The binder, an antibody Fv, covered a mostly helical face of a DUF4287 domain-containing protein from Chloroflexota. That surface ran from the N-terminal helix, across a helix with exposed hydrophobic side chains, to an acidic helix end and the loop after it. All structures and effects described here were computed by modelling the complex, and none was measured.

Target sequence: MSEHNALIESNTGKSIQEWYHILDTCNVRLRNPDAIVDYLLDEYQLDMNCAILIATGYNVVRRHDFTDDD

Starting design: VH: EVQLQQSGPELVKPGASVKMSCKASGYTFTDYVMHWNKQSHGKSLEWIGYIVPFDDFTGYNHKFKGKATLTVDKSSSTAYMDVRTLTSEDSAVYYCGRSETGGLHYWGQGTTLTVSS VL: DVLMTQTPLSLPVSLGDQASISCRSSQTLLTGSGTNRLEWYLQKPGQSPKLLIYKGSNRASGVPDRFSGSGSGTDFTLKISRVEAEDLGVYYCFQVRNSPKTFGGGTKLEIK

Numbering is sequential along each chain. Binder residues are marked heavy or light, and unmarked residues belong to the target.

The first mutant was heavy Y50H + heavy S99A + heavy E100D. Heavy Y50, in CDR-H2, hydrogen-bonded to D34 and lay against I52, while in CDR-H3 heavy S99 grazed N49 and heavy E100 grazed D47. The predicted effect was strongly negative, and the model could not place the binder reliably. A shorter histidine may have failed to span D34 and I52, though the three swaps could not be separated.

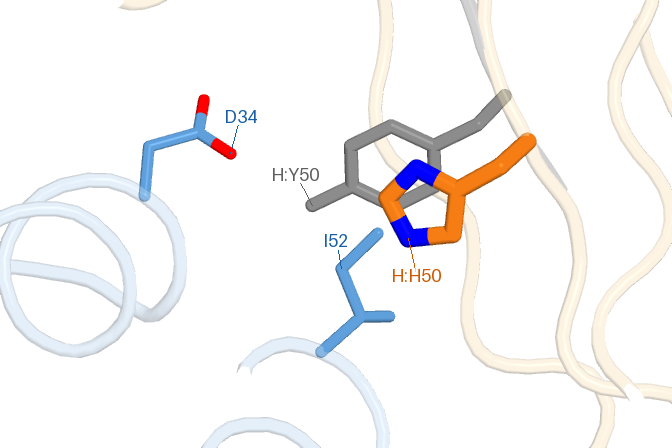
Heavy Y50H near D34 and I52, with the old side chain gray, the new one orange and target residues blue. Here and below, any dashes link polar atoms that lie close in one sampled model; the text counts only contacts that most of the models share.

Next came heavy T101V + light R37K + light V96I. Light R37, in CDR-L1, contacted L41 and hydrogen-bonded to the backbones of L41 and L46. Heavy T101 lay just within reach of D47, as light V96 did of L41 and M48. Predicted affinity was lower, with no dependable arrangement to inspect. Lysine keeps arginine's charge but offers fewer ways to bridge backbone carbonyls, which was one possible cost.

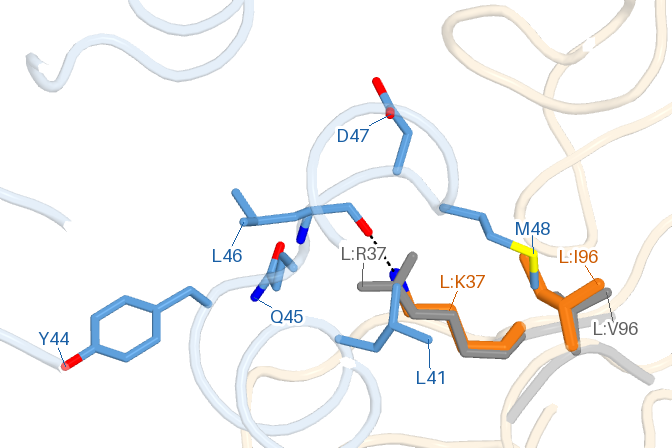
Light R37K + light V96I beside the target stretch from L41 to M48.

Heavy F54R replaced a CDR-H2 ring that rested on S2 and H4. Predicted binding was essentially unchanged, so the starting design was kept. The arginine gave up S2 but lay against H4 and hydrogen-bonded to it, suggesting that a polar contact could stand in for the ring.

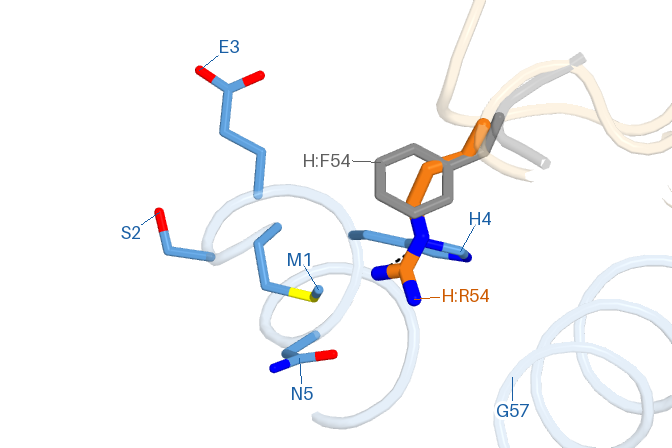
Heavy F54R with the target's N-terminal residues, including S2 and H4.

Heavy D31S changed a CDR-H1 aspartate that sat against H4 and L7. The swap was predicted to strengthen binding, and this became the best design so far. The serine hydrogen-bonded to the H4 backbone, heavy T28 picked up a hydrogen bond to E3, and heavy S99 settled against N49, although light S33 lost one bond to the D42 backbone. A small, neutral side chain probably let the loop approach the acidic E3 more easily.

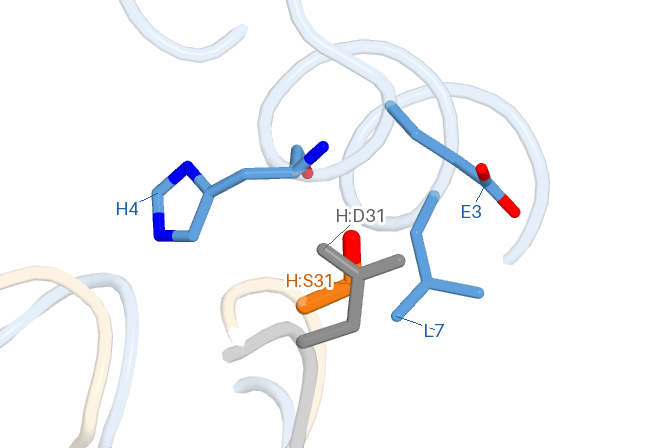
Heavy D31S beside E3, H4 and L7.

On that background came heavy S99D + light G32D + light R37Q. Heavy S99 now hydrogen-bonded to N49, light G32 brushed D42, and light R37 held L41 and the L46 backbone. The calculation disfavored this mutant. Heavy D99 still touched N49 but without the hydrogen bond, light Q37 kept no lasting contact, and light D32 sat close to D42 and E43. Adding two negative charges and removing a positive one probably suited this acidic surface poorly.

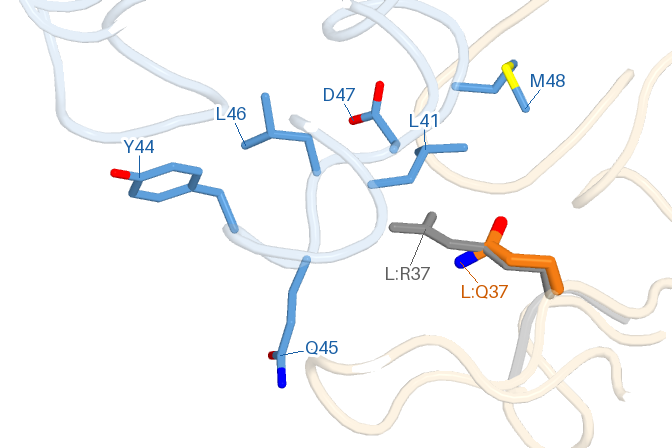
Light R37Q next to L41, L46 and neighboring target residues.

In heavy F54N + heavy S99M + light K55I, the outgoing residues were the ring on H4, the serine bonded to N49, and a CDR-L2 lysine that only skimmed Q45. Predicted binding was improved, and all three swaps were carried forward. Heavy N54 stayed on H4, heavy M99 reached both M48 and N49, and light I55 had no persistent target contact. Light T31 and light G32 gained hydrogen bonds to the L41 backbone and D42 respectively, while light K101 came off M48. Methionine's flexible, nonpolar chain plausibly suited M48, but its share of the gain was not isolated.

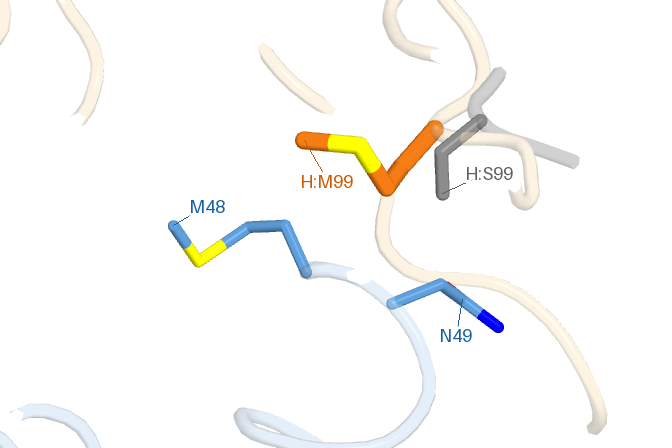
Heavy S99M with M48 and N49.

The next mutant was heavy T30N + heavy F57L + light S33N. Heavy T30 was at the fringe of H4, heavy F57 covered P33 and T56, and light S33 hydrogen-bonded along the backbone of L41, D42, Y44 and Q45. The predicted effect was negative. Heavy N30 bonded to E3, but heavy T28 let go of it. Heavy L57 traded P33 for V60, and heavy D55 lost its hydrogen bond to T56. Light N33 kept most of the backbone bonds, though not the one to Q45. The new contacts apparently did not make up for those displaced.

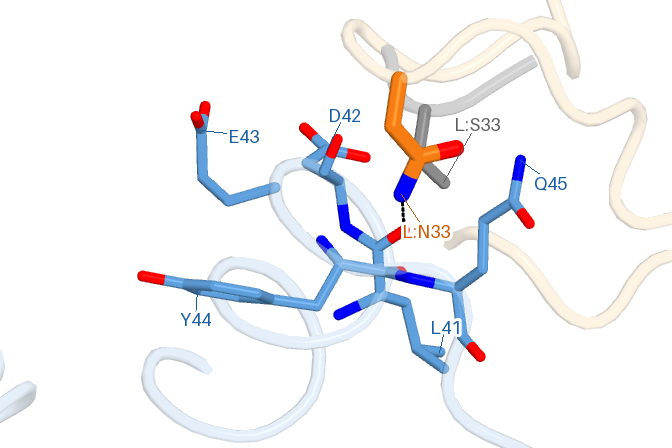
Light S33N along the target segment from L41 to Q45.

Heavy V52I + heavy N54R + light P100I altered a CDR-H2 valine on T56, the asparagine on H4, and a CDR-L3 proline with no regular contact. Predicted affinity was much lower. Heavy I52 touched I52, L53 and T56, heavy R54 bonded to S2 and H4, and light I100 stayed clear of the target. Meanwhile heavy T28 lost E3 to heavy T30, and heavy S31 lost a backbone hydrogen bond it had formed with N49. Arginine had been tolerated at heavy 54 earlier, so suspicion fell more on the two isoleucines.

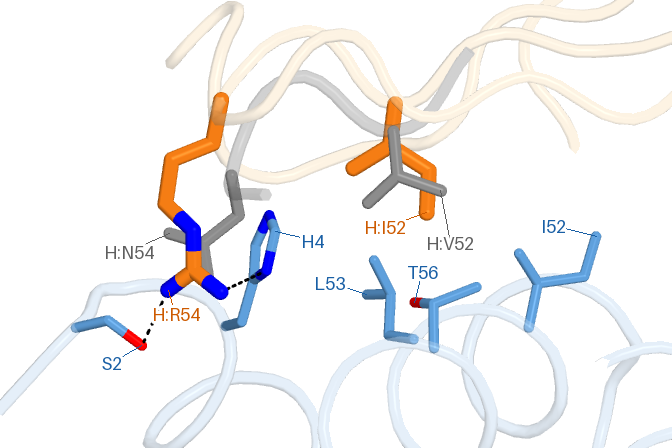
Heavy V52I + heavy N54R with S2, H4, I52, L53 and T56.

Heavy S31F + heavy Y50Q + light S33V replaced the serine whose backbone bonded to N49, the tyrosine on I52, and the serine tracking the backbone from L41 to Q45. These swaps were predicted to weaken binding greatly, and no trustworthy complex emerged. Valine has no hydroxyl to offer that backbone, glutamine lacks a ring to cover I52, and phenylalanine may have crowded the target. Any of these could have contributed.

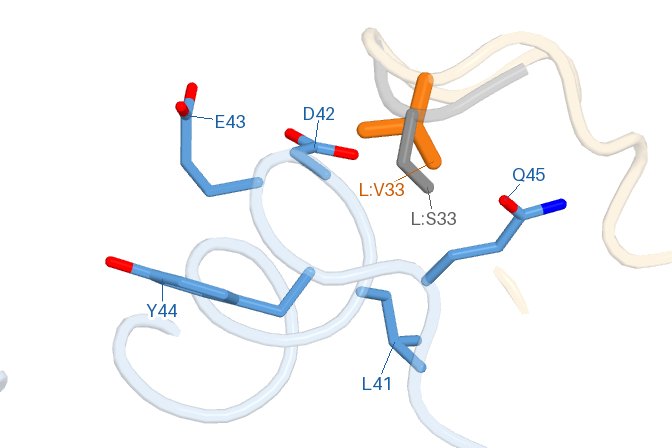
Light S33V beside the target residues from L41 to Q45.

Light I55K restored the original lysine at a position where isoleucine made no sustained contact. Predicted binding was reduced. The lysine made no such contact either, but the hydrogen bonds from light T31 and light G32 disappeared, and light R37 gained one to the L41 backbone. The isoleucine thus earned its place in the calculation, perhaps by influencing neighboring CDR-L1, although direct contacts did not explain it.

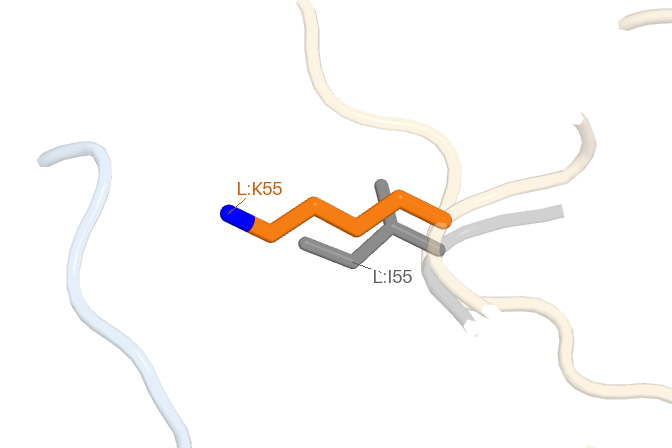
Light I55K, with no target residue near enough to be drawn.

Heavy V52L + light T31Y + light S33W changed the valine on T56, the threonine bonded to the L41 backbone, and the serine bonded along the adjoining turn. The calculation strongly disfavored the mutant and left its placement uncertain. All three side chains grew, and the two aromatics probably could not fit where CDR-L1 had hugged the target backbone.

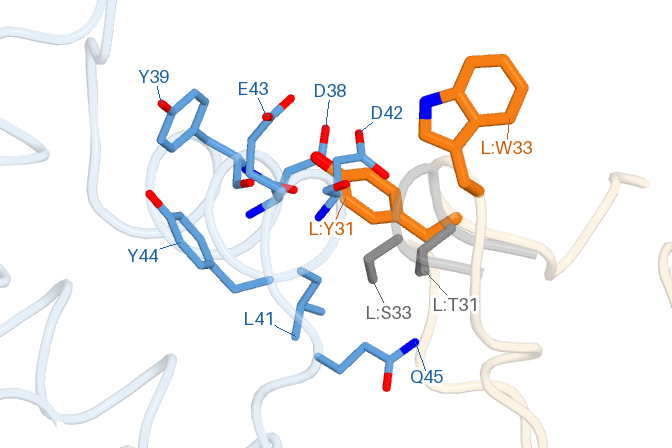
Light S33W + light T31Y laid onto the earlier design's pose, near D38, L41, D42 and Q45.

Light T31L + light S33K + light K101I changed the same two backbone-binding residues, along with a CDR-L3 lysine at the edge of M48. The predicted effect was again strongly negative. Light L31 lay against D38 and D42, light K33 bonded only to D42 and through its own backbone, and light I101 had no stable contact. Light T35 also left Q45. A positive charge near the acids evidently could not replace the hydrogen bonds of the two small residues.

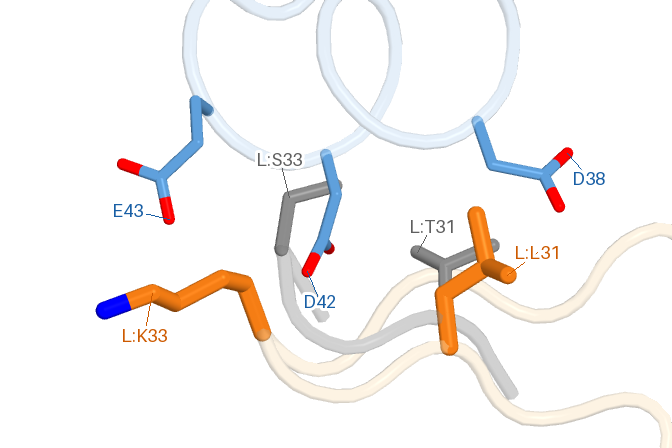
Light S33K + light T31L near D38, D42 and E43, with the old binder laid onto the new pose.

Heavy V52I was then made alone, adding one carbon to the valine on T56. Predicted affinity fell sharply, and the model found no convincing way to seat the binder. This suggested a tight fit against the helix, and extra bulk here may have been enough to explain both earlier mutants that enlarged this residue.

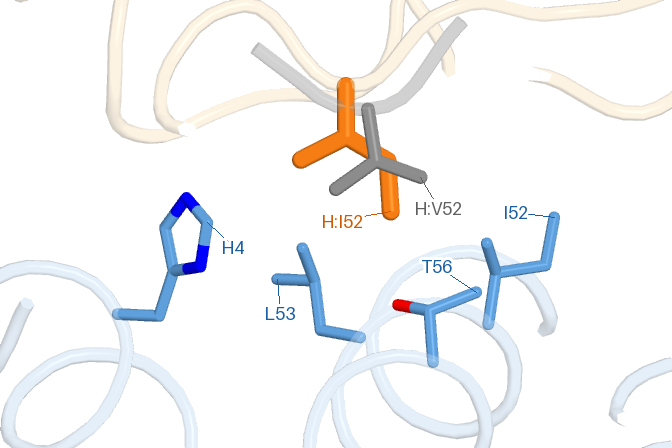
Heavy V52I among H4, I52, L53 and T56.

In heavy Y32T + heavy M99L + light T31L, the old residues were the tyrosine on L7, the methionine on M48 and N49, and the threonine bonded to L41. Predicted binding was greatly reduced, without a reliable structure to read. Possible causes were less cover for L7, a branched leucine fitting worse than methionine, and the missing hydroxyl in CDR-L1.

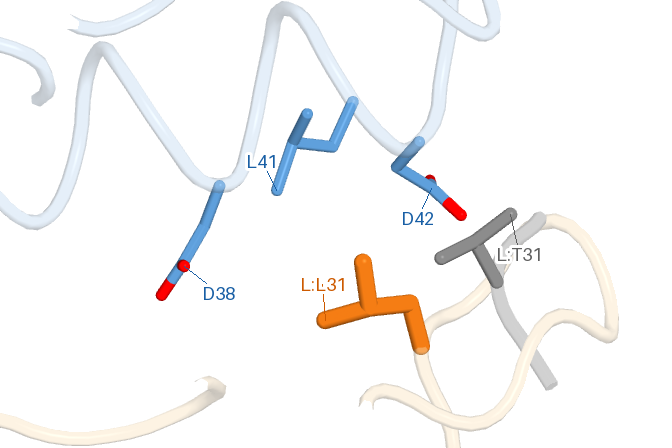
Light T31L with D38, L41 and D42.

Heavy Y32F + heavy T101V + light V96R changed residues resting on L7, D47 and M48 respectively. The mutant was strongly disfavored by the calculation, and its binding geometry was unresolved. The heavy swaps each removed a hydroxyl, while the light swap brought a long, charged side chain to a nonpolar contact. That last change looked the most disruptive, but it was not tested alone.

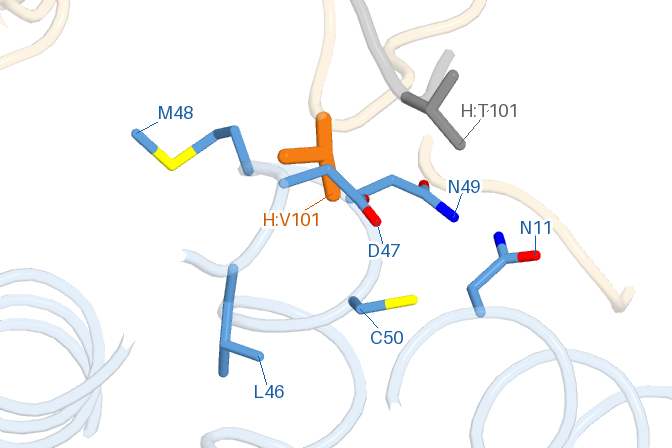
Heavy T101V laid onto the earlier design's pose, near D47, M48 and N49.

Heavy V33N replaced a CDR-H1 valine that sat on I52 and L53 while its backbone bonded to N49. This single swap was predicted to weaken binding severely, and no credible complex was obtained. Asparagine could in principle keep the backbone bond, so the likelier problem was a polar amide against two hydrophobic side chains.

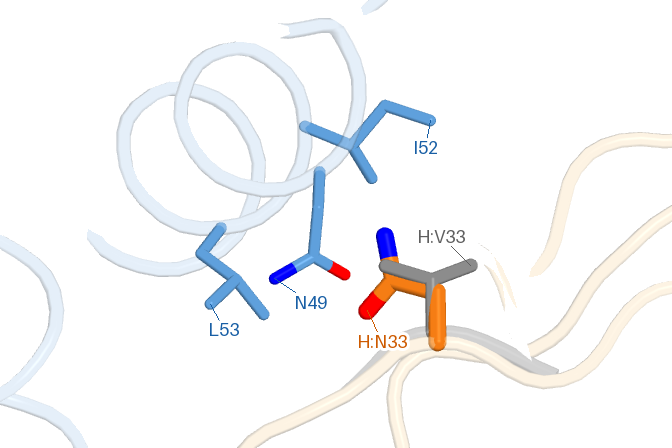
Heavy V33N laid onto the earlier design's pose, with N49, I52 and L53.

Heavy S31E + heavy Y32D + light T35S changed the serine bonded through its backbone to N49, the tyrosine on L7, and a threonine against Q45. Predicted affinity was far lower. Heavy D32 bonded to N49 and light S35 to Q45, but the tyrosine's contact with L7 was gone. Heavy E31 lay against the like-charged E3, which heavy T28 no longer held. Acids in CDR-H1 seemed a poor match, consistent with the earlier gain from removing one.

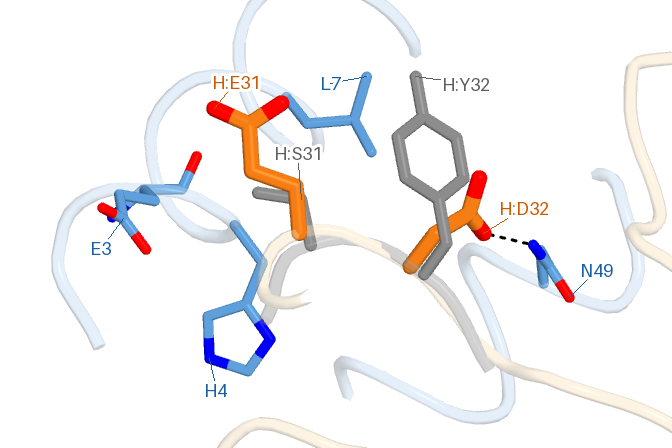
Heavy S31E + heavy Y32D with E3, H4, L7 and N49.

The best design overall carried heavy D31S + heavy F54N + heavy S99M + light K55I. Its predicted binding was far better than that of the start, with moderate confidence in the modelled interface.

Final design: VH: EVQLQQSGPELVKPGASVKMSCKASGYTFTSYVMHWNKQSHGKSLEWIGYIVPNDDFTGYNHKFKGKATLTVDKSSSTAYMDVRTLTSEDSAVYYCGRMETGGLHYWGQGTTLTVSS VL: DVLMTQTPLSLPVSLGDQASISCRSSQTLLTGSGTNRLEWYLQKPGQSPKLLIYIGSNRASGVPDRFSGSGSGTDFTLKISRVEAEDLGVYYCFQVRNSPKTFGGGTKLEIK

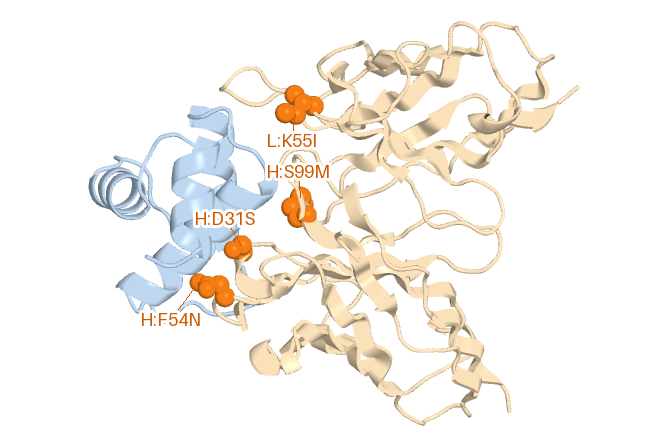
The whole final complex, with the target pale blue, the binder pale orange and side chains that differ from the start as orange spheres.

For this target, the predictions favored compact nonpolar residues against I52, L53 and T56, with valine at heavy 33 and heavy 52. Polarity at the first and extra bulk at the second were each costly alone. Near E3 and H4, they favored a small, neutral residue at heavy 31 and tolerated polar ones at heavy 54. Isoleucine was preferred to lysine at light 55, despite making no steady contact.

Less certainly, because the swaps came in groups, they favored aromatics at heavy 32, 50 and 57 over L7, I52 and P33, and methionine at heavy 99 and valine at light 96 against M48. The stretch from L41 to L46 appeared to want backbone hydrogen bonds, from small hydroxyl residues at light 31 and 33 and arginine at light 37, while light R97 kept its salt bridge to D42. The things to avoid were bulky side chains along that backbone and added negative charge near E3, D42 and E43.